# Mutating a nanobody against a PAS domain-containing protein

The surface this nanobody covers is made of helices, strands and loops, with a hydrophobic patch, a tyrosine-bearing loop and some acidic side chains. It belongs to a PAS domain-containing protein from Desulfovibrionaceae. All structures and binding effects here are computed, not measured.

Target sequence: MAHVQPEILESFKLMWNLYPSPVFLVHKDRDILATNKAAQGLGINAGIKCHSLCENQKVCPGCKANVSLKKNEGVRQLAFSSYSNMFMDGYWIPVDGVDDVYVHFGNDITEYVKPELLEGQK

Starting nanobody: ELQLVESGGGLVQAGGSLTVSCAASGFPVSTGGNGWSRQAPGKERELVAYIVFYGYTNYEDTVKGRFTISRDNAKNTLYLQMNSLKPEDTAMYYCARLRGWTKGPDYWGQGTQVTVSG

Co-folded model of the target and the binder:
């Protein structure tokens, strides 16, 4: 299992623990290194691969982690997630100064999406 | 064309067991969140159990340890196994499709009646 310095884990908790939806600290190999309180309340904890959440044994469809890490910049992707049944405003954000580690989260914005976009998903 | 059809309700004595089923069409039960709500006479509908796409389950405190939610992805069917039934469990049971992680249902079926006699 990949690991990071304890200071990075503590900084993640400090900044994200009370964010109201799931947030993950993830290694490029897709090990979840830490999760916030909201994620833990949904049964998602460190020590699993992030793609186990999409029933894949490989990288989830549409994952932008490699793009984000290669560019060393945050990447935003708006997309319907068939796995979660949500229109997601998703982010992959490298941790500045820490190789191979990113923060990942997505906000469910389905209720704000125009009906014609939702009809295309039905 | 989303459709949820519940079945398996009935009359059962207190302490008994019953399984209710929900046949889903128009979407895979392996995606999103799916659950069971119930509504007793004179009470508000309450979500009693749910399962999300990655397999996590959650239960309302009054049914925890007695009820088990499960799904059969090949049959596209959701189940609620109810054990150690009490008269307080008497209700119309509705299969529900959940929006988001834990938001309330945005679809549900017509329900199946479960009656627990003392």
């Amino acid at each position: 299992m990949a690991h990071v310095q304890p200071e990075i884990l503590e900084s993640f908790k400090l900044m994200w623990n009370l964010y109201p939806s799931p947030v993950f600290l993830v290694h490029k190999d897709r090990d979840i290194l830490a999760t916030n309180k909201a994620a833990q309340g949904l049964g998602i904890n460190a020590g699993i691969k992030c793609h186990s959440l999409c029933e894949n044994q490989k990288v989830c469809p549409g994952c932008k982690a490699n793009v984000s890490l290669k560019k060393n910049e945050g990447v935003r992707q708006l997309a319907f997630s068939s796995y979660s049944n949500m229109f997601m405003d998703g982010y992959w954000i490298p941790v500045d100064g820490v190789d191979d580690v990113y923060v990942h989260f997505g906000n469910d914005i389905t209720e704000y999406v125009k009906p014609e976009l939702l009809e295309g998903q039905k | 064309e989303l459709q949820l059809v519940e079945s398996g309700g009935g009359l059962v004595q207190a302490g008994g067991s019953l399984t209710v089923s929900c046949a889903a069409s128009g979407f895979p039960v392996s995606t999103g969140g799916n659950g069971w709500s119930r509504q007793a006479p004179g009470k508000e509908r309450e979500l009693v159990a749910y399962i999300v796409f990655y397999g996590y389950t959650n239960y309302e405190d009054t049914v925890k340890g007695r009820f088990t939610i499960s799904r059969d992805n090949a049959k596209n069917t959701l189940y609620l196994q109810m054990n150690s039934l009490k008269p307080e469990d008497t209700a119309m049971y509705y299969c529900a499709r959940l929006r988001g992680w834990t938001k309330g249902p945005d679809y549900w079926g017509q329900g199946t009646q479960v009656t627990v006699s003392g």

Residues are numbered sequentially along each chain, without an antibody numbering scheme. Each mutant is made from the running best and compared with it, beginning with the starting nanobody.

## F53H/T102L

Binder F53, in CDR2, rests against target Y83 and S84, while binder T102, in CDR3, grazes target L42. Does F53H/T102L help or harm binding?

Result: It is predicted to harm. The mutant has no reliable pose on the target. Histidine's smaller, more polar ring may fit less well, but either mutation could be responsible.

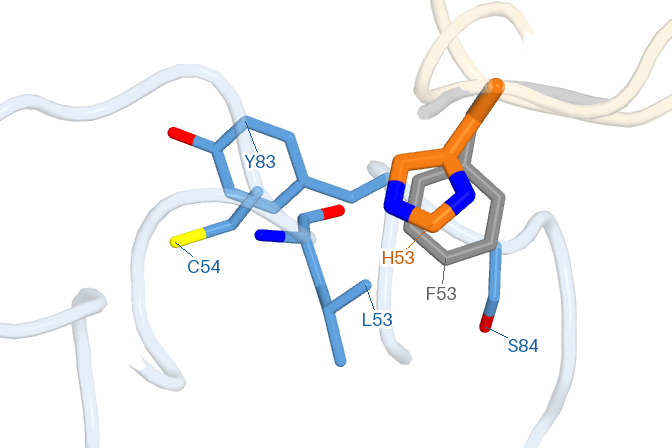
F53H is laid onto the earlier design's pose, with the old side chain gray, the new one orange and target L53, C54, Y83 and S84 blue. These views use one predicted model apiece and draw its polar contacts as dashes; the text counts only contacts that most of the models share.

## T31F/T102V

Binder T31, in CDR1, lightly touches target S82 and Y83, as binder T102 does target L42. Can you order T31F/T102V without worrying about losing binding?

Result: No, binding is expected to drop. No dependable placement emerges. Both mutations replace a hydroxyl-bearing side chain with a hydrophobic one, and their effects cannot be separated.

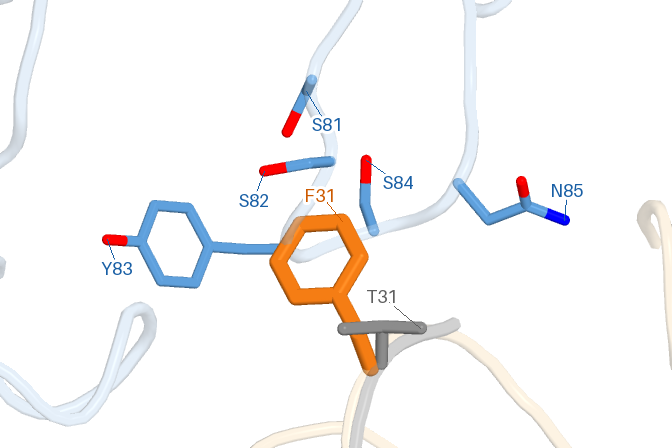
T31F is overlaid on the earlier pose beside target S82, Y83 and S84.

## G32H

Binder G32, in CDR1, forms a backbone-to-backbone hydrogen bond with target Y83. Is G32H an improvement over the running best?

Result: No, it is a predicted step backward. The binding pose becomes uncertain. Glycine has no side chain, which may be what lets the two backbones approach closely.

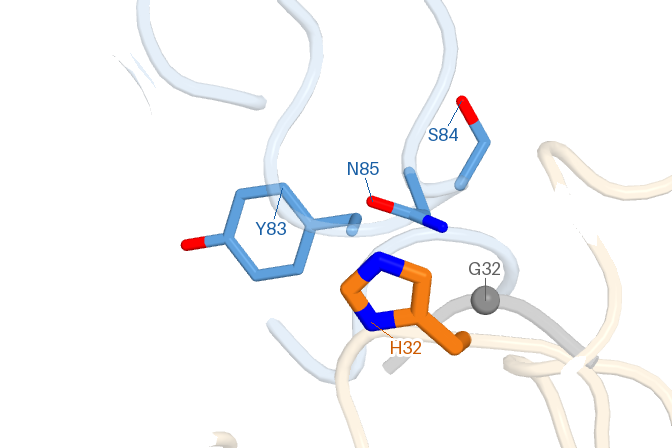
G32H is overlaid on the earlier pose beside target Y83, S84 and N85.

## T102R

Binder T102 only brushes target L42. Does T102R, on its own, help or harm binding?

Result: It harms predicted binding. The nanobody cannot be placed with confidence, and the loss of so faint a contact explains little. A long, charged side chain may be hard to accommodate here.

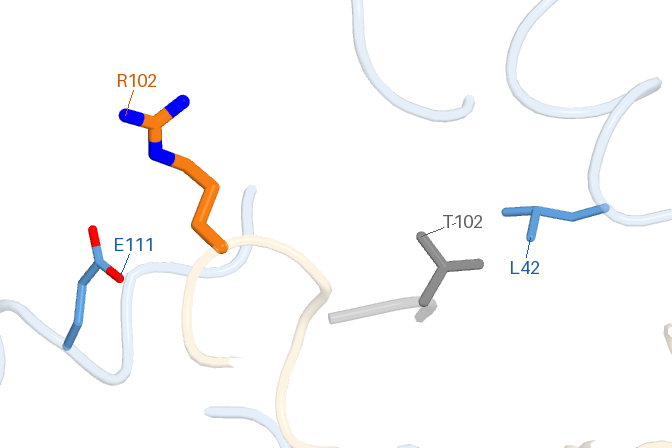
T102R is overlaid on the earlier pose near target L42 and E111.

## F53W

The ring of binder F53 lies against Y83 and S84 in a target loop. Can you order F53W without risking binding?

Result: Yes, predicted binding improves greatly, and this mutant becomes the running best. Tryptophan keeps both contacts, reaches target M86 and hydrogen-bonds to the backbone of target L53. Its larger ring system and its NH donor, which phenylalanine lacks, probably account for the gain.

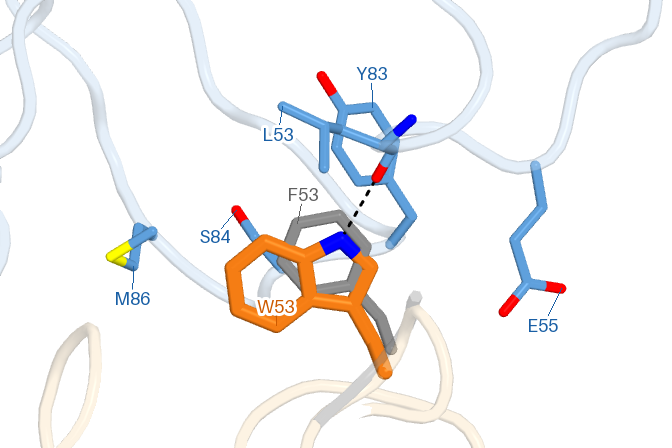
F53W is shown with target L53, Y83, S84 and M86.

## T31S

In the new running best, binder T31 sits against target Y83. Does T31S improve on that design?

Result: No, the prediction is a large step backward. No trustworthy pose remains. Serine keeps threonine's hydroxyl but lacks its methyl group, which may support the tyrosine contact or the shape of CDR1.

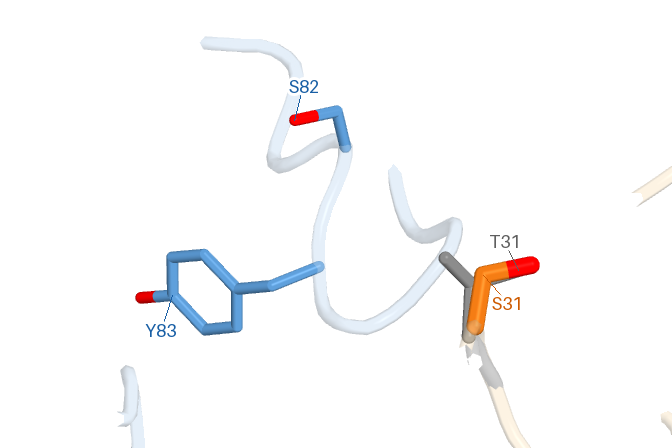
T31S is overlaid on the earlier pose beside target S82 and Y83.

## G32K/T102G

Binder G32 bonds to the backbone of target Y83, and binder T102 skims target L42. Does G32K/T102G help or harm binding?

Result: It is predicted to do serious harm. The pose is unresolved. Lysine may crowd the backbone contact, as proposed for histidine, although a more flexible CDR3 could also contribute.

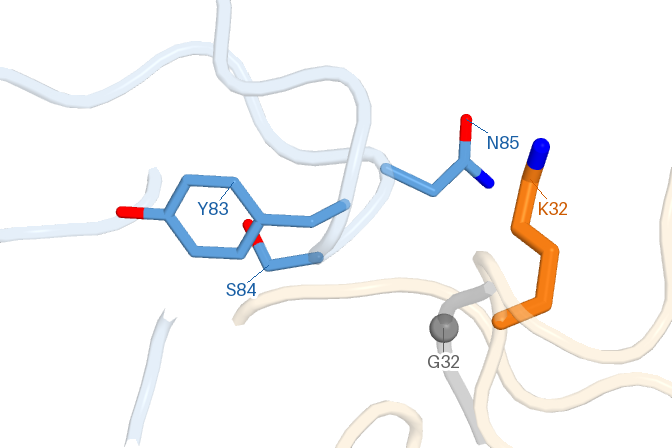
G32K is overlaid on the earlier pose beside target Y83, S84 and N85.

## W101E

Binder W101, in CDR3, covers the hydrophobic target residues P22, L42, I44 and M86. Can you order W101E and expect to keep binding?

Result: No, modelled binding drops. Glutamate still touches target P22 and L42 but loses I44 and M86. The likely costs are less buried hydrophobic surface and a charge placed against nonpolar groups.

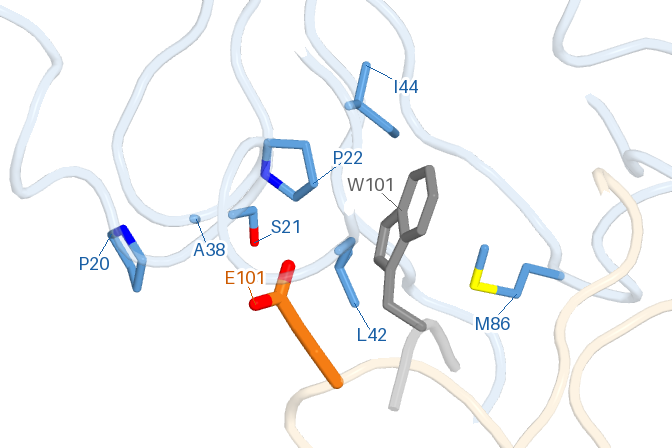
W101E is shown with target P22, L42, I44 and M86.

## W53L

Binder W53 contacts target Y83, S84 and M86 and bonds to the backbone of target L53. Is W53L an improvement over the running best?

Result: No, it is a major predicted setback. There is no convincing pose. Leucine is hydrophobic but has neither a broad ring nor a side-chain donor, suggesting that hydrophobicity alone is insufficient.

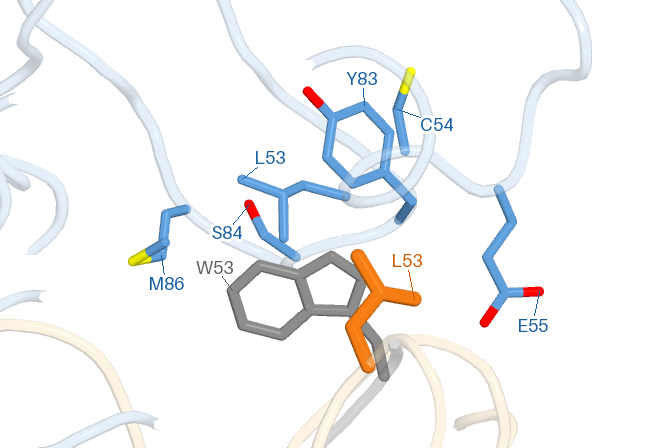
W53L is overlaid on the earlier pose among target L53, Y83, S84 and M86.

## R97M

Binder R97, at the base of CDR3, makes only glancing contact with target N85. Does R97M help or harm binding?

Result: It harms computed binding severely. The nanobody's placement becomes unreliable, which that marginal contact does not explain. Arginine may help shape CDR3 or supply useful positive charge.

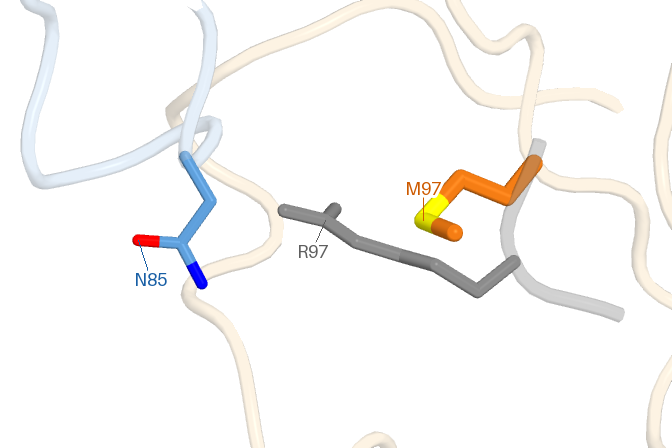
R97M is shown beside target N85.

## Y56F/D106L

Binder Y56, in CDR2, leans on target L42 and G43, while binder D106, in CDR3, has no persistent target contact. Can you order Y56F/D106L without worrying about losing binding?

Result: Yes, binding is expected to improve, and both mutations join the running best. Binder F56 keeps the same contacts, binder L106 grazes target N85, and binder R97 gains a salt bridge to target E119. Dropping the hydroxyl may suit the nonpolar patch, or removing the aspartate may free R97, but neither mutation is tested alone.

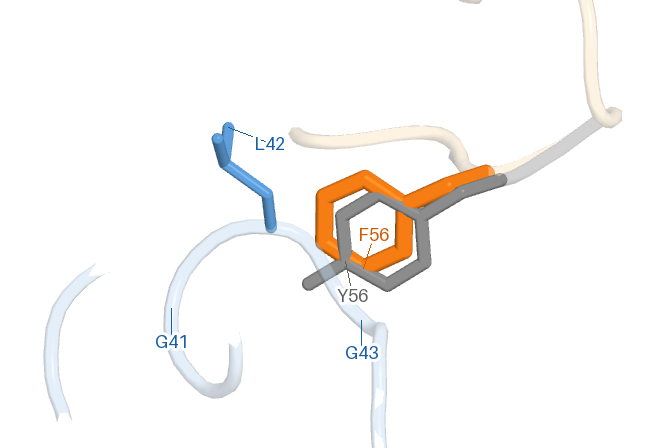
Y56F is shown with target G41, L42 and G43.

## N58D

Binder N58, in CDR2, makes no lasting contact with the target. Is N58D an improvement over the running best?

Result: Yes, it is a predicted improvement and is carried forward. Aspartate makes no lasting contact either, and the bridge from binder R97 to target E119 disappears, so that bridge seems dispensable. The contacts do not explain the gain.

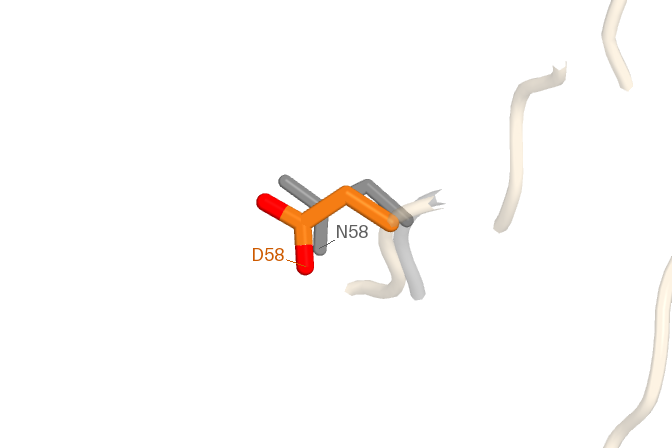
N58D is shown with no target residue close enough to draw.

## G32E

Binder G32 still shares a backbone hydrogen bond with target Y83. Does G32E help or harm binding?

Result: It greatly harms predicted binding. No clear pose is found. Histidine, lysine (in a double mutant) and glutamate all fare poorly here, pointing to limited space or backbone geometry more than to charge.

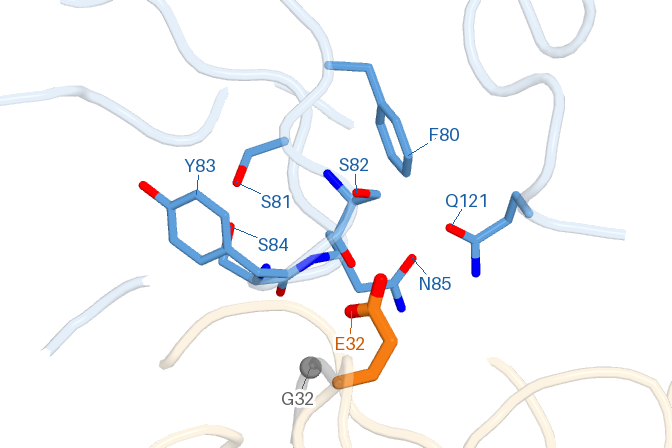
G32E is overlaid on the earlier pose near target S82, Y83, S84 and N85.

## W53R

Binder W53 spans target Y83, S84 and M86 while bonding to the backbone of target L53. Can you order W53R without sacrificing binding?

Result: No, binding is expected to fall sharply. The complex has no dependable arrangement. Arginine can donate hydrogen bonds, but its flexible, charged side chain probably cannot replace a rigid aromatic surface.

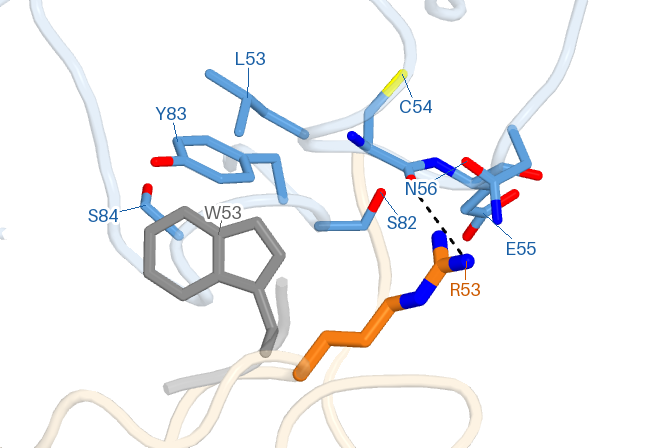
W53R is shown with target L53, E55, Y83 and S84.

## W53F

W53F restores the starting residue where binder W53 touches target L53, Y83, S84 and M86. With the other mutations in place, is this an improvement over the running best?

Result: No, it is a large step backward in predicted binding. Phenylalanine keeps target Y83 and S84 but loses M86 and the hydrogen bond, and binder R99 loses a salt bridge to target D108. This reversal supports the idea that tryptophan's extra contacts anchor the interface.

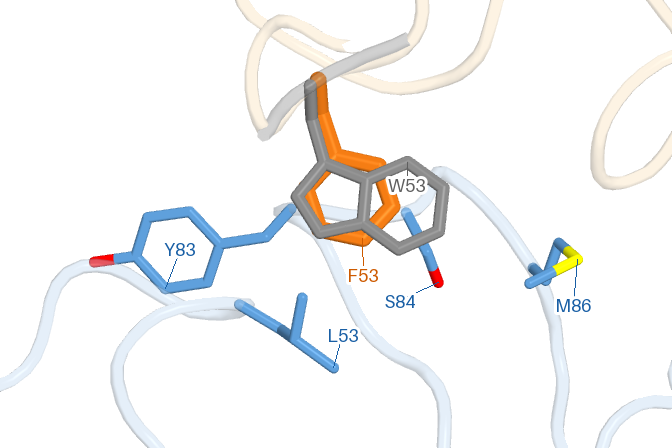
W53F is shown with target L53, Y83, S84 and M86.

## W53Y/R99H

Binder W53 links target L53 with Y83, S84 and M86. Binder R99, in CDR3, forms salt bridges with target D108 and E111 and rests on target T110. Does W53Y/R99H help or harm binding?

Result: It is predicted to harm substantially. The pose is again uncertain. Tyrosine places its donor differently from tryptophan, and histidine is shorter than arginine and mostly uncharged, so either change could be costly.

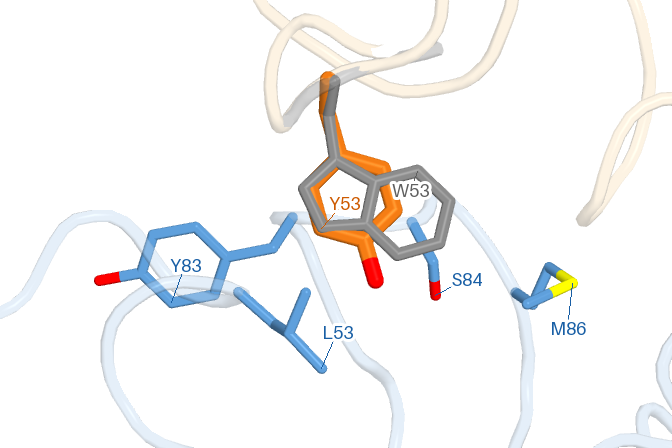
W53Y is shown with target L53, Y83, S84 and M86.

## The resulting design

The best design overall carries F53W/Y56F/N58D/D106L. Its predicted binding is far better than that of the starting nanobody, and its interface is modelled with confidence.

Final sequence: ELQLVESGGGLVQAGGSLTVSCAASGFPVSTGGNGWSRQAPGKERELVAYIVWYGFTDYEDTVKGRFTISRDNAKNTLYLQMNSLKPEDTAMYYCARLRGWTKGPLYWGQGTQVTVSG

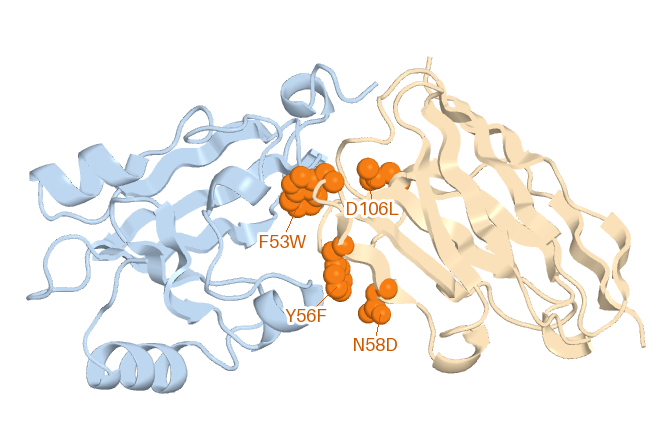
The whole final complex shows the target in pale blue, the binder in pale orange and the side chains that differ from the start as orange spheres.

## What this target wants from a binder

Around the target's Y83 loop, the predictions favor tryptophan at binder position 53, where it combines broad packing with a hydrogen bond to the target backbone. They also favor threonine at binder position 31 and glycine at 32, both meeting target Y83.

On the hydrophobic patch around target L42, the favored design uses aromatic rings. Binder W101 covers target P22, F24, L42, I44 and M86, and binder F56 lies over target G41, L42 and G43. Binder Y54, never mutated here, bonds to the backbone of target L42 and touches target I44 and L53.

At the acidic region, the predictions favor keeping binder R99, which pairs with target D108 and E111, and binder T102, which hydrogen-bonds to target D108 in the final model. They also favor binder R97 against target N85. Binder D58 helps for unclear reasons, while F56 and L106 are supported only as a pair.

The changes predicted to cost binding, and so to avoid, are bulky side chains at binder position 32, serine at 31, methionine at 97, glutamate at 101, arginine at 102 and replacement of W53.